The target is the UbiC transcription regulator-associated domain-containing protein from Liquorilactobacillus.

Target sequence: MLRYPDVRSFSKVARESGFIPSVKIFDISQMETPEELVDEIGKRSLFVKRLYLLDGEPIMLENNYLPLPQFKDITEEDVAGSLYETFYKKYEIKKLVSKKTIISISLCNVEQSRIFEKSVGFPLFFLDTVITDEKGDIVQIGKQYIVSDRYEFSI

Starting minibinder sequence: ELSEFDRIREDFYKVAILSAEFNRNVRRLFRSRDGEEQVRYFERMERILRRLEEMYERNERFRPILEYFIKEARRNLDKAYERILENAEEERRR

Predicted structure:
């Protein structure tokens, strides 16, 4: 049982909606920050890639970029849990603010096609979120790809 | 206190989750040959649709996408009902 309040993450919203969320970690690595993000989070980033499932079925793939060296000590155990809780307890970041959230459409690439069992080019909801601490320093850039599942009958 | 962007993201998560779960129940209903299972999936679809309709009434920002999902969900409920009746006829003949 969790004692700490969480910012309403995808998993918390799913659980409050009556579904059973789970997370699979695909990658935790330090990398050169993608060129388009360097101005926001610097030259080096911690990359965290997770797959979210509802009742065992894939629903969201999440790519998070955290500035380095600030977050070099984040562990696999931290990533398996709540990153927001890790920021609060381990890094004493008491308030997180979404500075920007963009909601748009992205097209399945080959990897996403295999994961979501959709054709390459299938539309996904895409969320691009910039999160800061109370001082306005960027803590995380998150890129989330959510199945936009449209039901089709095969007759 | 949550920022406006946090509230938008959380609301969008709920829209996406409910839509995905509705479609999951549609797929399961059409693949089932057991009338009692089909009725359970149908009832779950009805409950999810009511939740989408409640969001539509309260959530001006996402009304266009909710309107689309609700229209599709109603159409799929009608087809699911027809499938249940069709399966009931098939079971009688077995």
């Amino acid at each position: 049982m969790l004692r700490y309040p969480d910012v309403r993450s995808f998993s918390k919203v799913a659980r409050e909606s009556g579904f059973i969320p789970s997370v699979k970690i695909f990658d935790i690595s330090q990398m050169e920050t993608p060129e388009e993000l360097v101005d926001e989070i610097g030259k080096r980033s911690l990359f965290v890639k997770r797959l979210y499932l509802l009742d065992g079925e894939p629903i969201m793939l999440e790519n998070n970029y955290l500035p380095l060296p600030q977050f070099k000590d984040i562990t696999e155990e931290d990533v398996a849990g709540s990153l927001y809780e890790t920021f609060y307890k381990k890094y004493e970041i008491k308030k997180l603010v979404s500075k920007k959230t963009i909601i748009s459409i992205s097209l399945c690439n080959v990897e996403q096609s295999r994961i979501f069992e959709k054709s390459v080019g299938f539309p996904l909801f895409f969320l691009d979120t910039v999160i800061t601490d109370e001082k306005g320093d960027i803590v995380q850039i998150g890129k989330q790809y959510i199945v936009s599942d449209r039901y089709e009958f095969s007759i | 206190e949550l920022s406006e962007f946090d509230r938008i993201r959380e609301d969008f998560y709920k829209v996406a989750i409910l839509s995905a779960e509705f479609n999951r129940n549609v797929r399961r209903l059409f693949r089932s040959r057991d009338g009692e299972e089909q009725v359970r999936y149908f009832e779950r679809m009805e409950r999810i649709l009511r939740r989408l309709e409640e969001m539509y009434e309260r959530n001006e920002r996402f009304r266009p996408i909710l309107e689309y999902f609700i229209k599709e969900a109603r159409r799929n409920l009608d087809k699911a009902y027809e499938r249940i009746l069709e399966n009931a006829e098939e079971e009688r003949r077995r």

Every structure and binding outcome here comes from a model's prediction, and none has been measured in an experiment.

Q: What happens with the binder mutations F12Y, R27Y and R51L? In the first helix, F12 rests on the target's I103, F125 and L127, and R27 lies against target Y151 and forms a salt bridge with target E57. In the second helix, R51 hydrogen-bonds to the backbone of target S17.

A: This mutant is less likely to bind, by the model, so the starting design remains the running best. The binder shifts, and Y12 hydrogen-bonds to the backbone of target F125 and L127. Y27 moves onto target F153, while L51 has no lasting partner. Losing both arginines' polar links may outweigh what the new hydroxyl at position 12 adds.

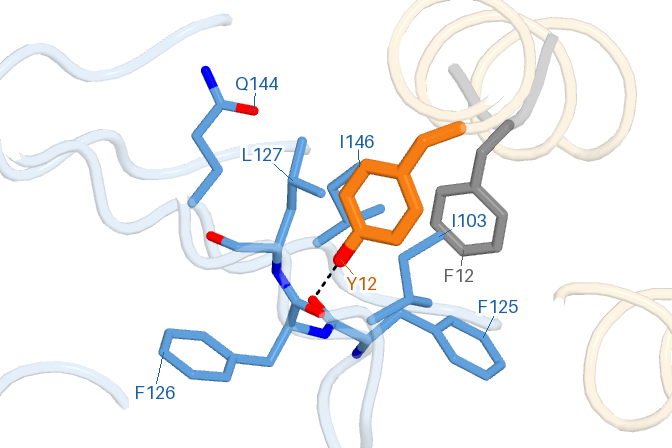
F12Y near target I103, F125, L127 and I146, with the old side chain in gray, the new one in orange and target residues in blue. Here and below, any dashes link polar atoms that lie close in one sampled model; a bond that most other predictions lack is treated as absent in the text.

Q: What about A20H and N23S, both in the first helix? The small A20 only grazes target I59 and V147, and N23 sits against target Y151.

A: The pair is predicted to improve binding, and both are carried forward in a new running best. H20 reaches target E57 and I59 and hydrogen-bonds to target D149, which S23 also touches. Histidine plausibly fills space that alanine left empty, with a polar ring suited to the acidic surroundings, though serine may contribute too.

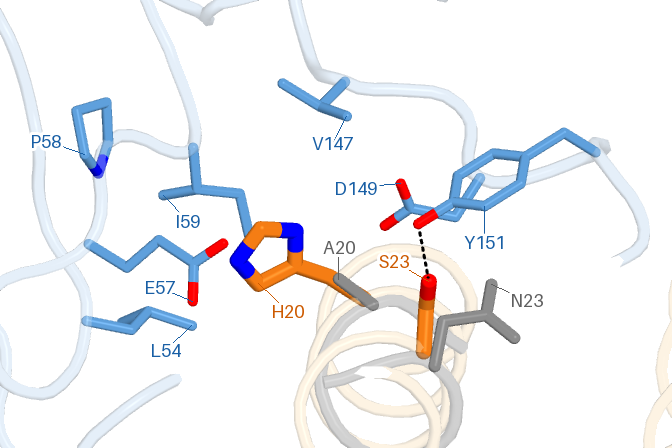
A20H and N23S with target E57, I59, D149 and Y151.

Q: How do I17W and F62Y fare? I17 nestles among target F10, V13, A14, F19 and L54, while F62, in the third helix, leans on target I103.

A: By the model, this mutant is far less likely to bind. No reliable bound arrangement emerges, so there are no new contacts to read. Tryptophan may be too bulky for the hydrophobic site that isoleucine occupies, but the added hydroxyl at position 62 could also matter.

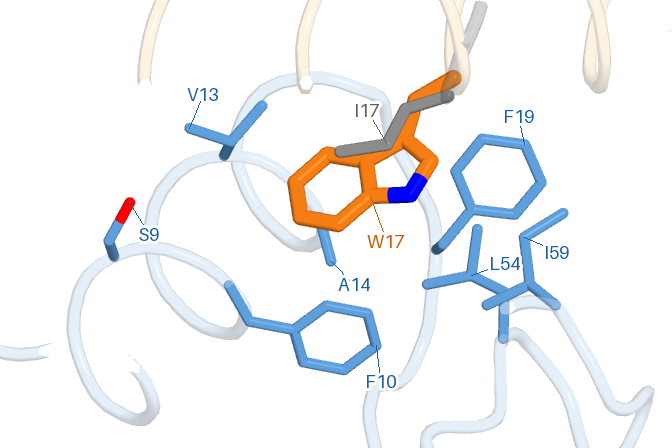
I17W among target F10, V13, A14, F19 and L54.

Q: What do E10L and S19N do? E10 forms a salt bridge with target R8 and hydrogen-bonds to its backbone, and S19 just brushes target D149.

A: They are predicted to impair binding and are dropped. L10 only skims target P5 and V13, and N19 hydrogen-bonds to the backbone of target V147. The binder shifts, and its D6 loses a hydrogen bond to target S98. The rearrangement may be the cost, but it cannot be pinned on either mutation.

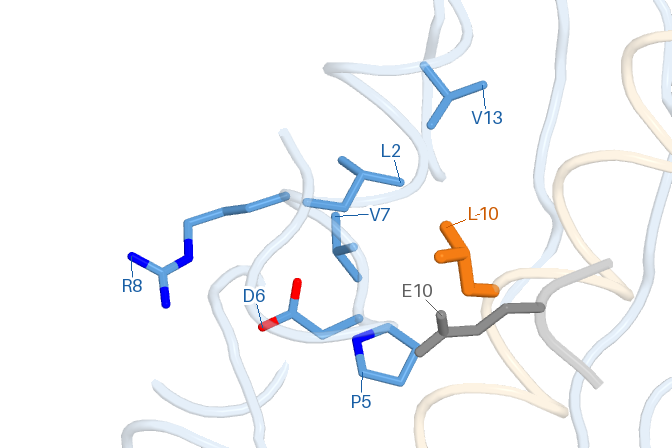
E10L beside target P5, R8 and V13.

Q: What follows from D6E and F12W? D6 hydrogen-bonds to target S98, and F12 lies on target I103, F125 and L127.

A: The model makes this mutant far more likely to bind, and it becomes the running best with both mutations. W12 spreads across target M60, F125, F126, L127, Q144 and I146 and hydrogen-bonds to Q144. The binder settles differently, with E6 against target V7 and F5 against target V7, Y84 and L96. Tryptophan's broad ring and NH donor seem well matched to this largely hydrophobic strand surface, although its effect is not separated from that of D6E.

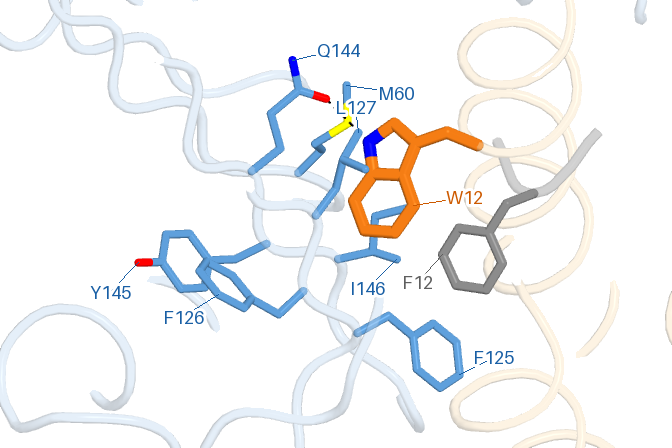
F12W with target M60, F125, L127, Q144 and I146.

Q: Do S3T and P64E make a difference? S3, in the loop before the first helix, has no regular target partner, and P64, in the third helix, hardly meets target I103.

A: Binding is predicted to suffer, and the running best stands. T3 brushes target L96, and E64 makes no lasting contact. Elsewhere, hydrogen bonds from binder S19 to target V147 and from binder H20 to target D55 disappear. The local contacts do not explain these distant losses.

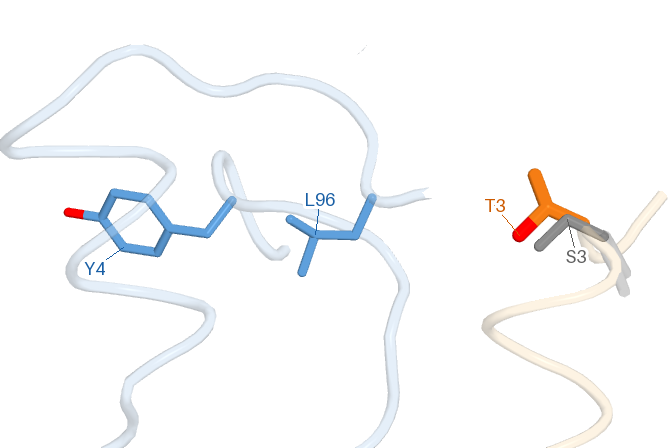
S3T near target Y4 and L96.

Q: How does the model treat F5Y with E10I? F5 sits among target V7, Y84, L96 and I131, and E10 pairs with target R8.

A: It predicts that they greatly impair binding. Y5 hydrogen-bonds to target Q140 and keeps L96 and I131, but leaves V7 and Y84 as the binder shifts. I10 finds no steady partner. The tyrosine hydroxyl may draw the ring out of its hydrophobic seat, and the β-branched isoleucine may suit the helix poorly.

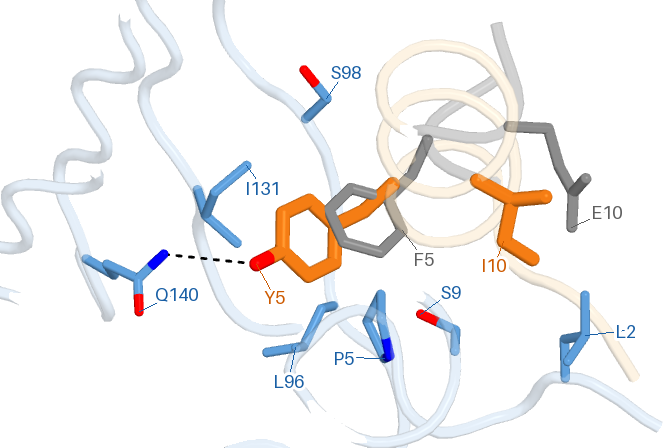
F5Y and E10I with target P5, L96, I131 and Q140.

Q: What if Y13F and I17V each trim a side chain? Y13 touches target S9, F10 and V13, and I17 touches target F10, A14, F19 and L54.

A: The mutant is less likely to bind, according to the model. In a shifted complex, F13 meets target D6, S9, F10, Y52 and M60. V17 keeps much of its site and adds target V13, but no longer reaches target F10. Valine may underfill the site, while the contacts show no clear cost of removing the hydroxyl.

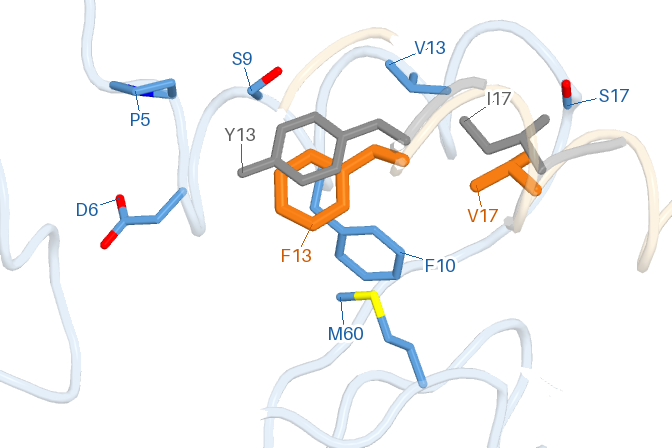
I17V and Y13F with target S9, F10, V13 and M60.

Q: What comes of F5P and R61E? F5 contacts target V7, Y84, L96 and I131, and R61, in the third helix, lies along target T101 and I103.

A: These mutations are predicted to impair binding. P5 sits against target L96, V97, S98 and I131 but misses V7 and Y84, and E61 only grazes target I103. Both replacements are shorter, so lost reach is a reasonable explanation.

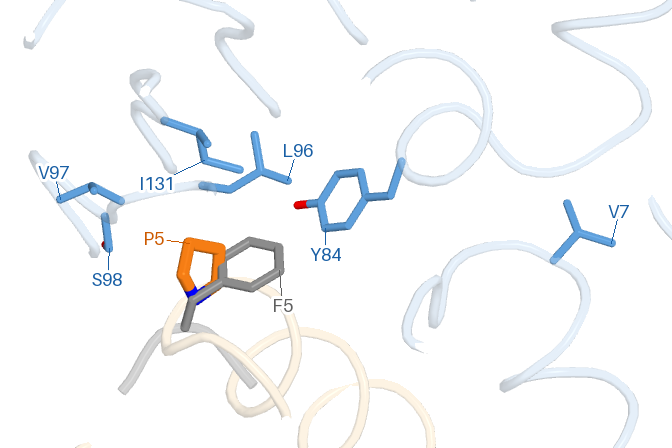
F5P with target V7, Y84, L96 and I131.

Q: And W12F together with F69L? W12 covers target M60, F125, F126, L127 and I146 and hydrogen-bonds to target Q144. F69, in the third helix, rests on target F125.

A: This mutant is far less likely to bind, by the model. F12 returns to target I103, F125 and L127, and L69 loses touch with the target. The binder moves, taking F5 off target V7, Y84 and L96. This reversal suggests that tryptophan helps set the binder's position, though the loss of F69 may add to the damage.

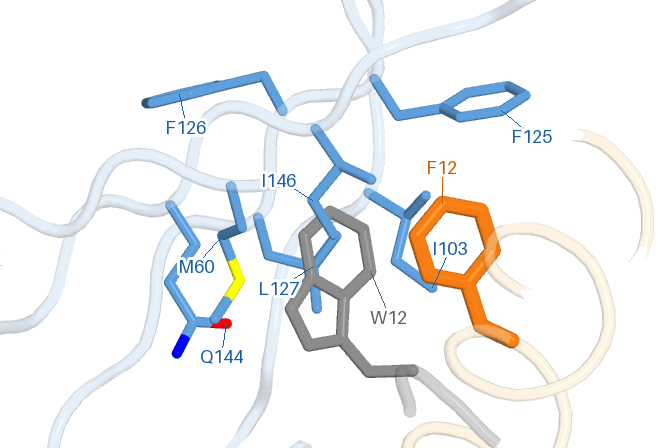
W12F with target M60, I103, F125, L127 and Q144.

Q: How do S23L and N76Y work out? S23 hydrogen-bonds to the backbone of target R150, and N76, in the third helix, touches target Y151.

A: The model predicts much poorer binding. L23 lies against target D149 and cannot make serine's hydrogen bond. Y76 now bonds to the R150 backbone and touches target F153, while binder F5 and E6 lose target V7. Larger side chains may crowd this loop, and leucine is a poor chemical match for aspartate.

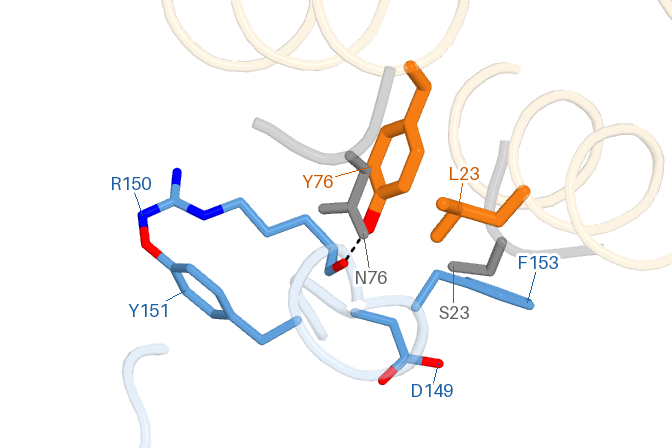
N76Y and S23L with target D149, R150, Y151 and F153.

Q: What about F5P combined with E21A and I65V? F5 occupies its site at target V7, Y84, L96 and I131, and E21 touches target F19. I65, in the third helix, spans target I103, S104, I105 and F125.

A: The combination lowers the predicted likelihood of binding. P5 again misses target V7 and Y84, A21 still touches target F19, and V65 retains only target F125. Thinner hydrophobic packing at positions 5 and 65 is a likely cause.

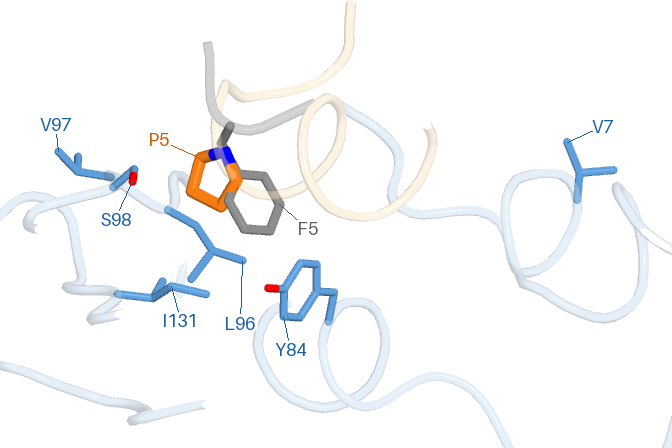
F5P beside target Y84, L96, V97, S98 and I131.

Q: What is the effect of W12H and R24I? W12 covers the strand surface from target M60 to I146 and bonds to target Q144. R24 lies on target F19 and forms a salt bridge with target D55.

A: They are predicted to impair binding severely. The binder shifts, and H12 keeps the Q144 hydrogen bond but otherwise touches only target L127. I24 keeps target F19 without the salt bridge. The hydrogen bond at position 12 thus seems insufficient without the large ring, although the lost charge pair may share the blame.

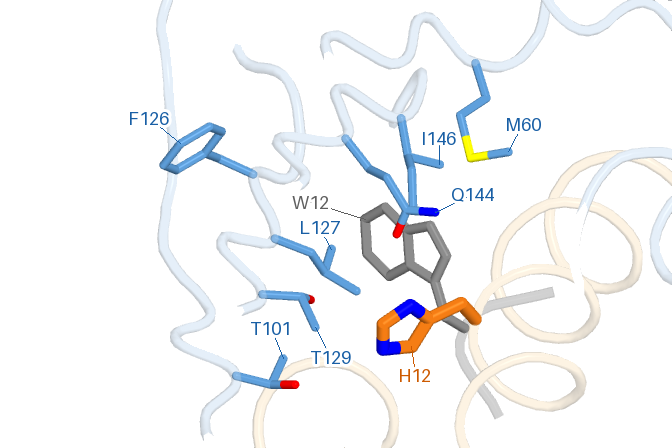
W12H with target M60, F126, L127, Q144 and I146.

Q: Where do W12N, I17Y and F30Y lead? W12 holds the surface around target L127 and Q144, and I17 sits among target F10, A14, F19 and L54. F30, further along the first helix, has no consistent target contact.

A: By the model, binding becomes far less likely, and the binder cannot be placed with confidence. Asparagine probably gives up tryptophan's hydrophobic coverage, while tyrosine may overfill the site at position 17, as suspected for I17W. No single mutation can be identified as the cause.

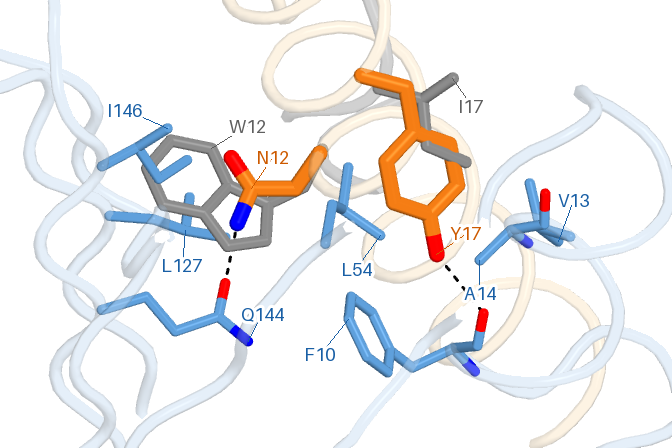
W12N and I17Y with target F10, L54, L127, Q144 and I146.

Q: How does a mutant with R9E and F22S behave? R9 hydrogen-bonds to target Y84 and Q144, and F22 leans on target Y151.

A: Its predicted chance of binding falls sharply. E9 keeps the bond to Q144 but leaves Y84, S22 has no steady partner, and the binder shifts. A negative charge may be unwelcome near the target's acidic residues, or removing the F22 ring may disturb packing.

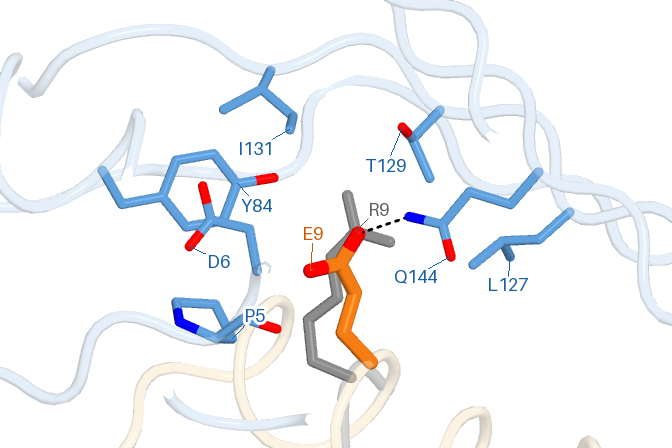
R9E near target D6, Y84 and Q144.

Q: What do R9Q, E10L and S19A do together? R9 bonds to target Y84 and Q144, E10 pairs with target R8, and S19 bonds to the backbone of target V147.

A: This mutant is more likely to bind, by the model, and all three mutations enter the running best. Q9 keeps the Q144 hydrogen bond, L10 brushes target V13, and A19 lightly touches target I59, I146, V147 and S148. Binder R27 takes over from F22 against target Y151. With polar links lost, the contacts do not readily explain the gain, though leucine and alanine may favor the helix. E10L also appeared in an earlier losing mutant, so its value may depend on context.

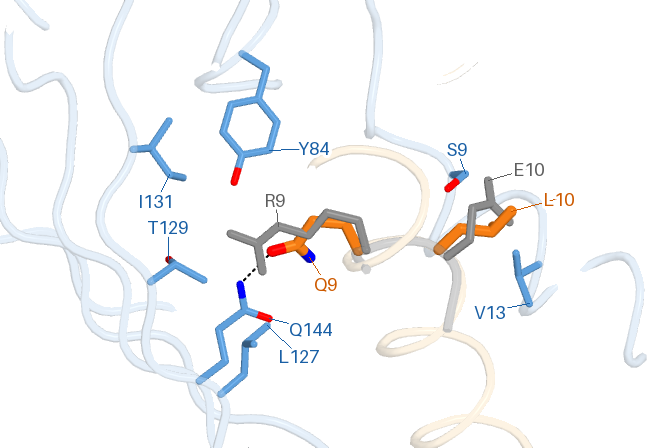
R9Q and E10L with target V13, Y84 and Q144.

Q: What happens with H20A and E21A? H20 contacts target F19, L54, E57 and I59 and hydrogen-bonds to target D55, while E21 touches target F19.

A: The pair is predicted to impair binding greatly. Both alanines touch only F19, and binder R27 loses its salt bridge with target E57. Since position 21 keeps its contact, the missing histidine is the likelier cause, in line with the earlier gain that included A20H.

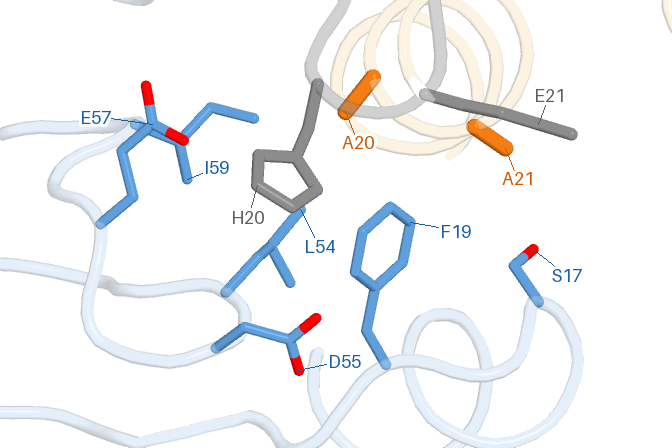
H20A and E21A with target F19, L54, D55, E57 and I59.

Q: How does Y13F fare alongside I65V? Y13 lies against target S9, F10 and M60, and I65 spans target I103, S104, I105 and F125.

A: The model finds this mutant far less likely to bind. F13 keeps tyrosine's partners and adds target D6, but V65 loses target S104 and I105. Binder W12 also loses target M60, and binder H20 its bond to target D55. Valine's shorter reach may loosen the fit, yet both mutations have appeared in other losing mutants and neither is tested alone.

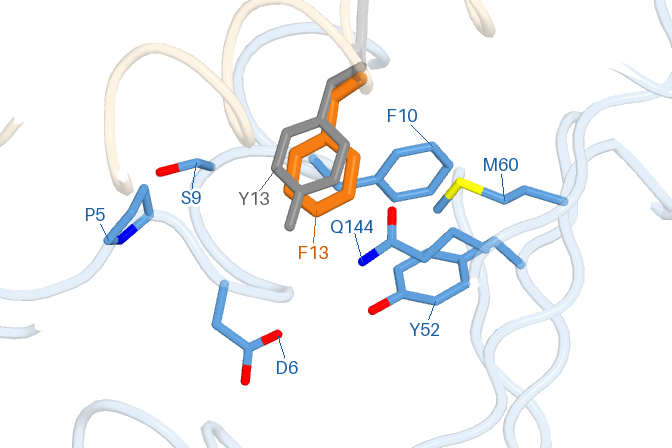
Y13F with target D6, S9, F10 and M60.

The best design overall carries D6E, R9Q, E10L, F12W, S19A, A20H and N23S. By the model, it is far more likely to bind than the starting design, and its interface is predicted with confidence.

Final sequence: ELSEFERIQLDWYKVAILAHEFSRNVRRLFRSRDGEEQVRYFERMERILRRLEEMYERNERFRPILEYFIKEARRNLDKAYERILENAEEERRR

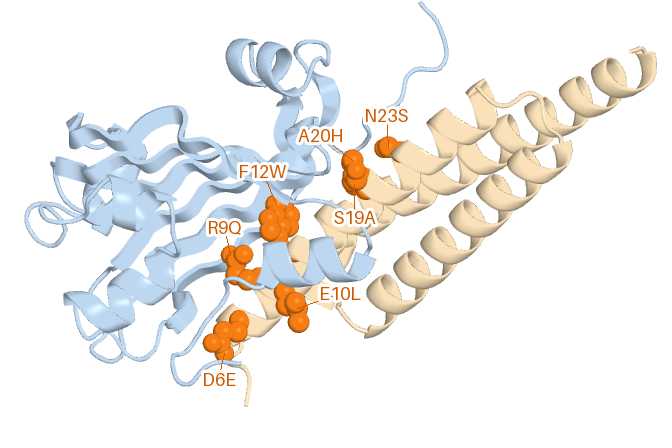
The final complex, with the target in pale blue, the binder in pale orange and side chains that differ from the start as orange spheres.

For this target, the predictions favor a binder whose first helix carries most of the interface. They favor tryptophan at position 12, covering the hydrophobic strands and bonding to target Q144, with neutral glutamine at 9 bonding to the same residue. Phenylalanine at 5, tyrosine at 13 and isoleucine at 17 supply further packing. At the acidic patch of target D55 and E57, they favor histidine at 20 and arginines at 24 and 27, with a small serine at 23 bonding to the backbone of target R150. From the third helix, I65 and F69 cover the surface around target F125.

The predictions disfavor smaller residues at 5, 12, 20 and 65, large aromatics at 17, glutamate at 9, and added bulk at 23 and 76. Because mutations always come in groups, these preferences are inferences, best supported at positions 12 and 20.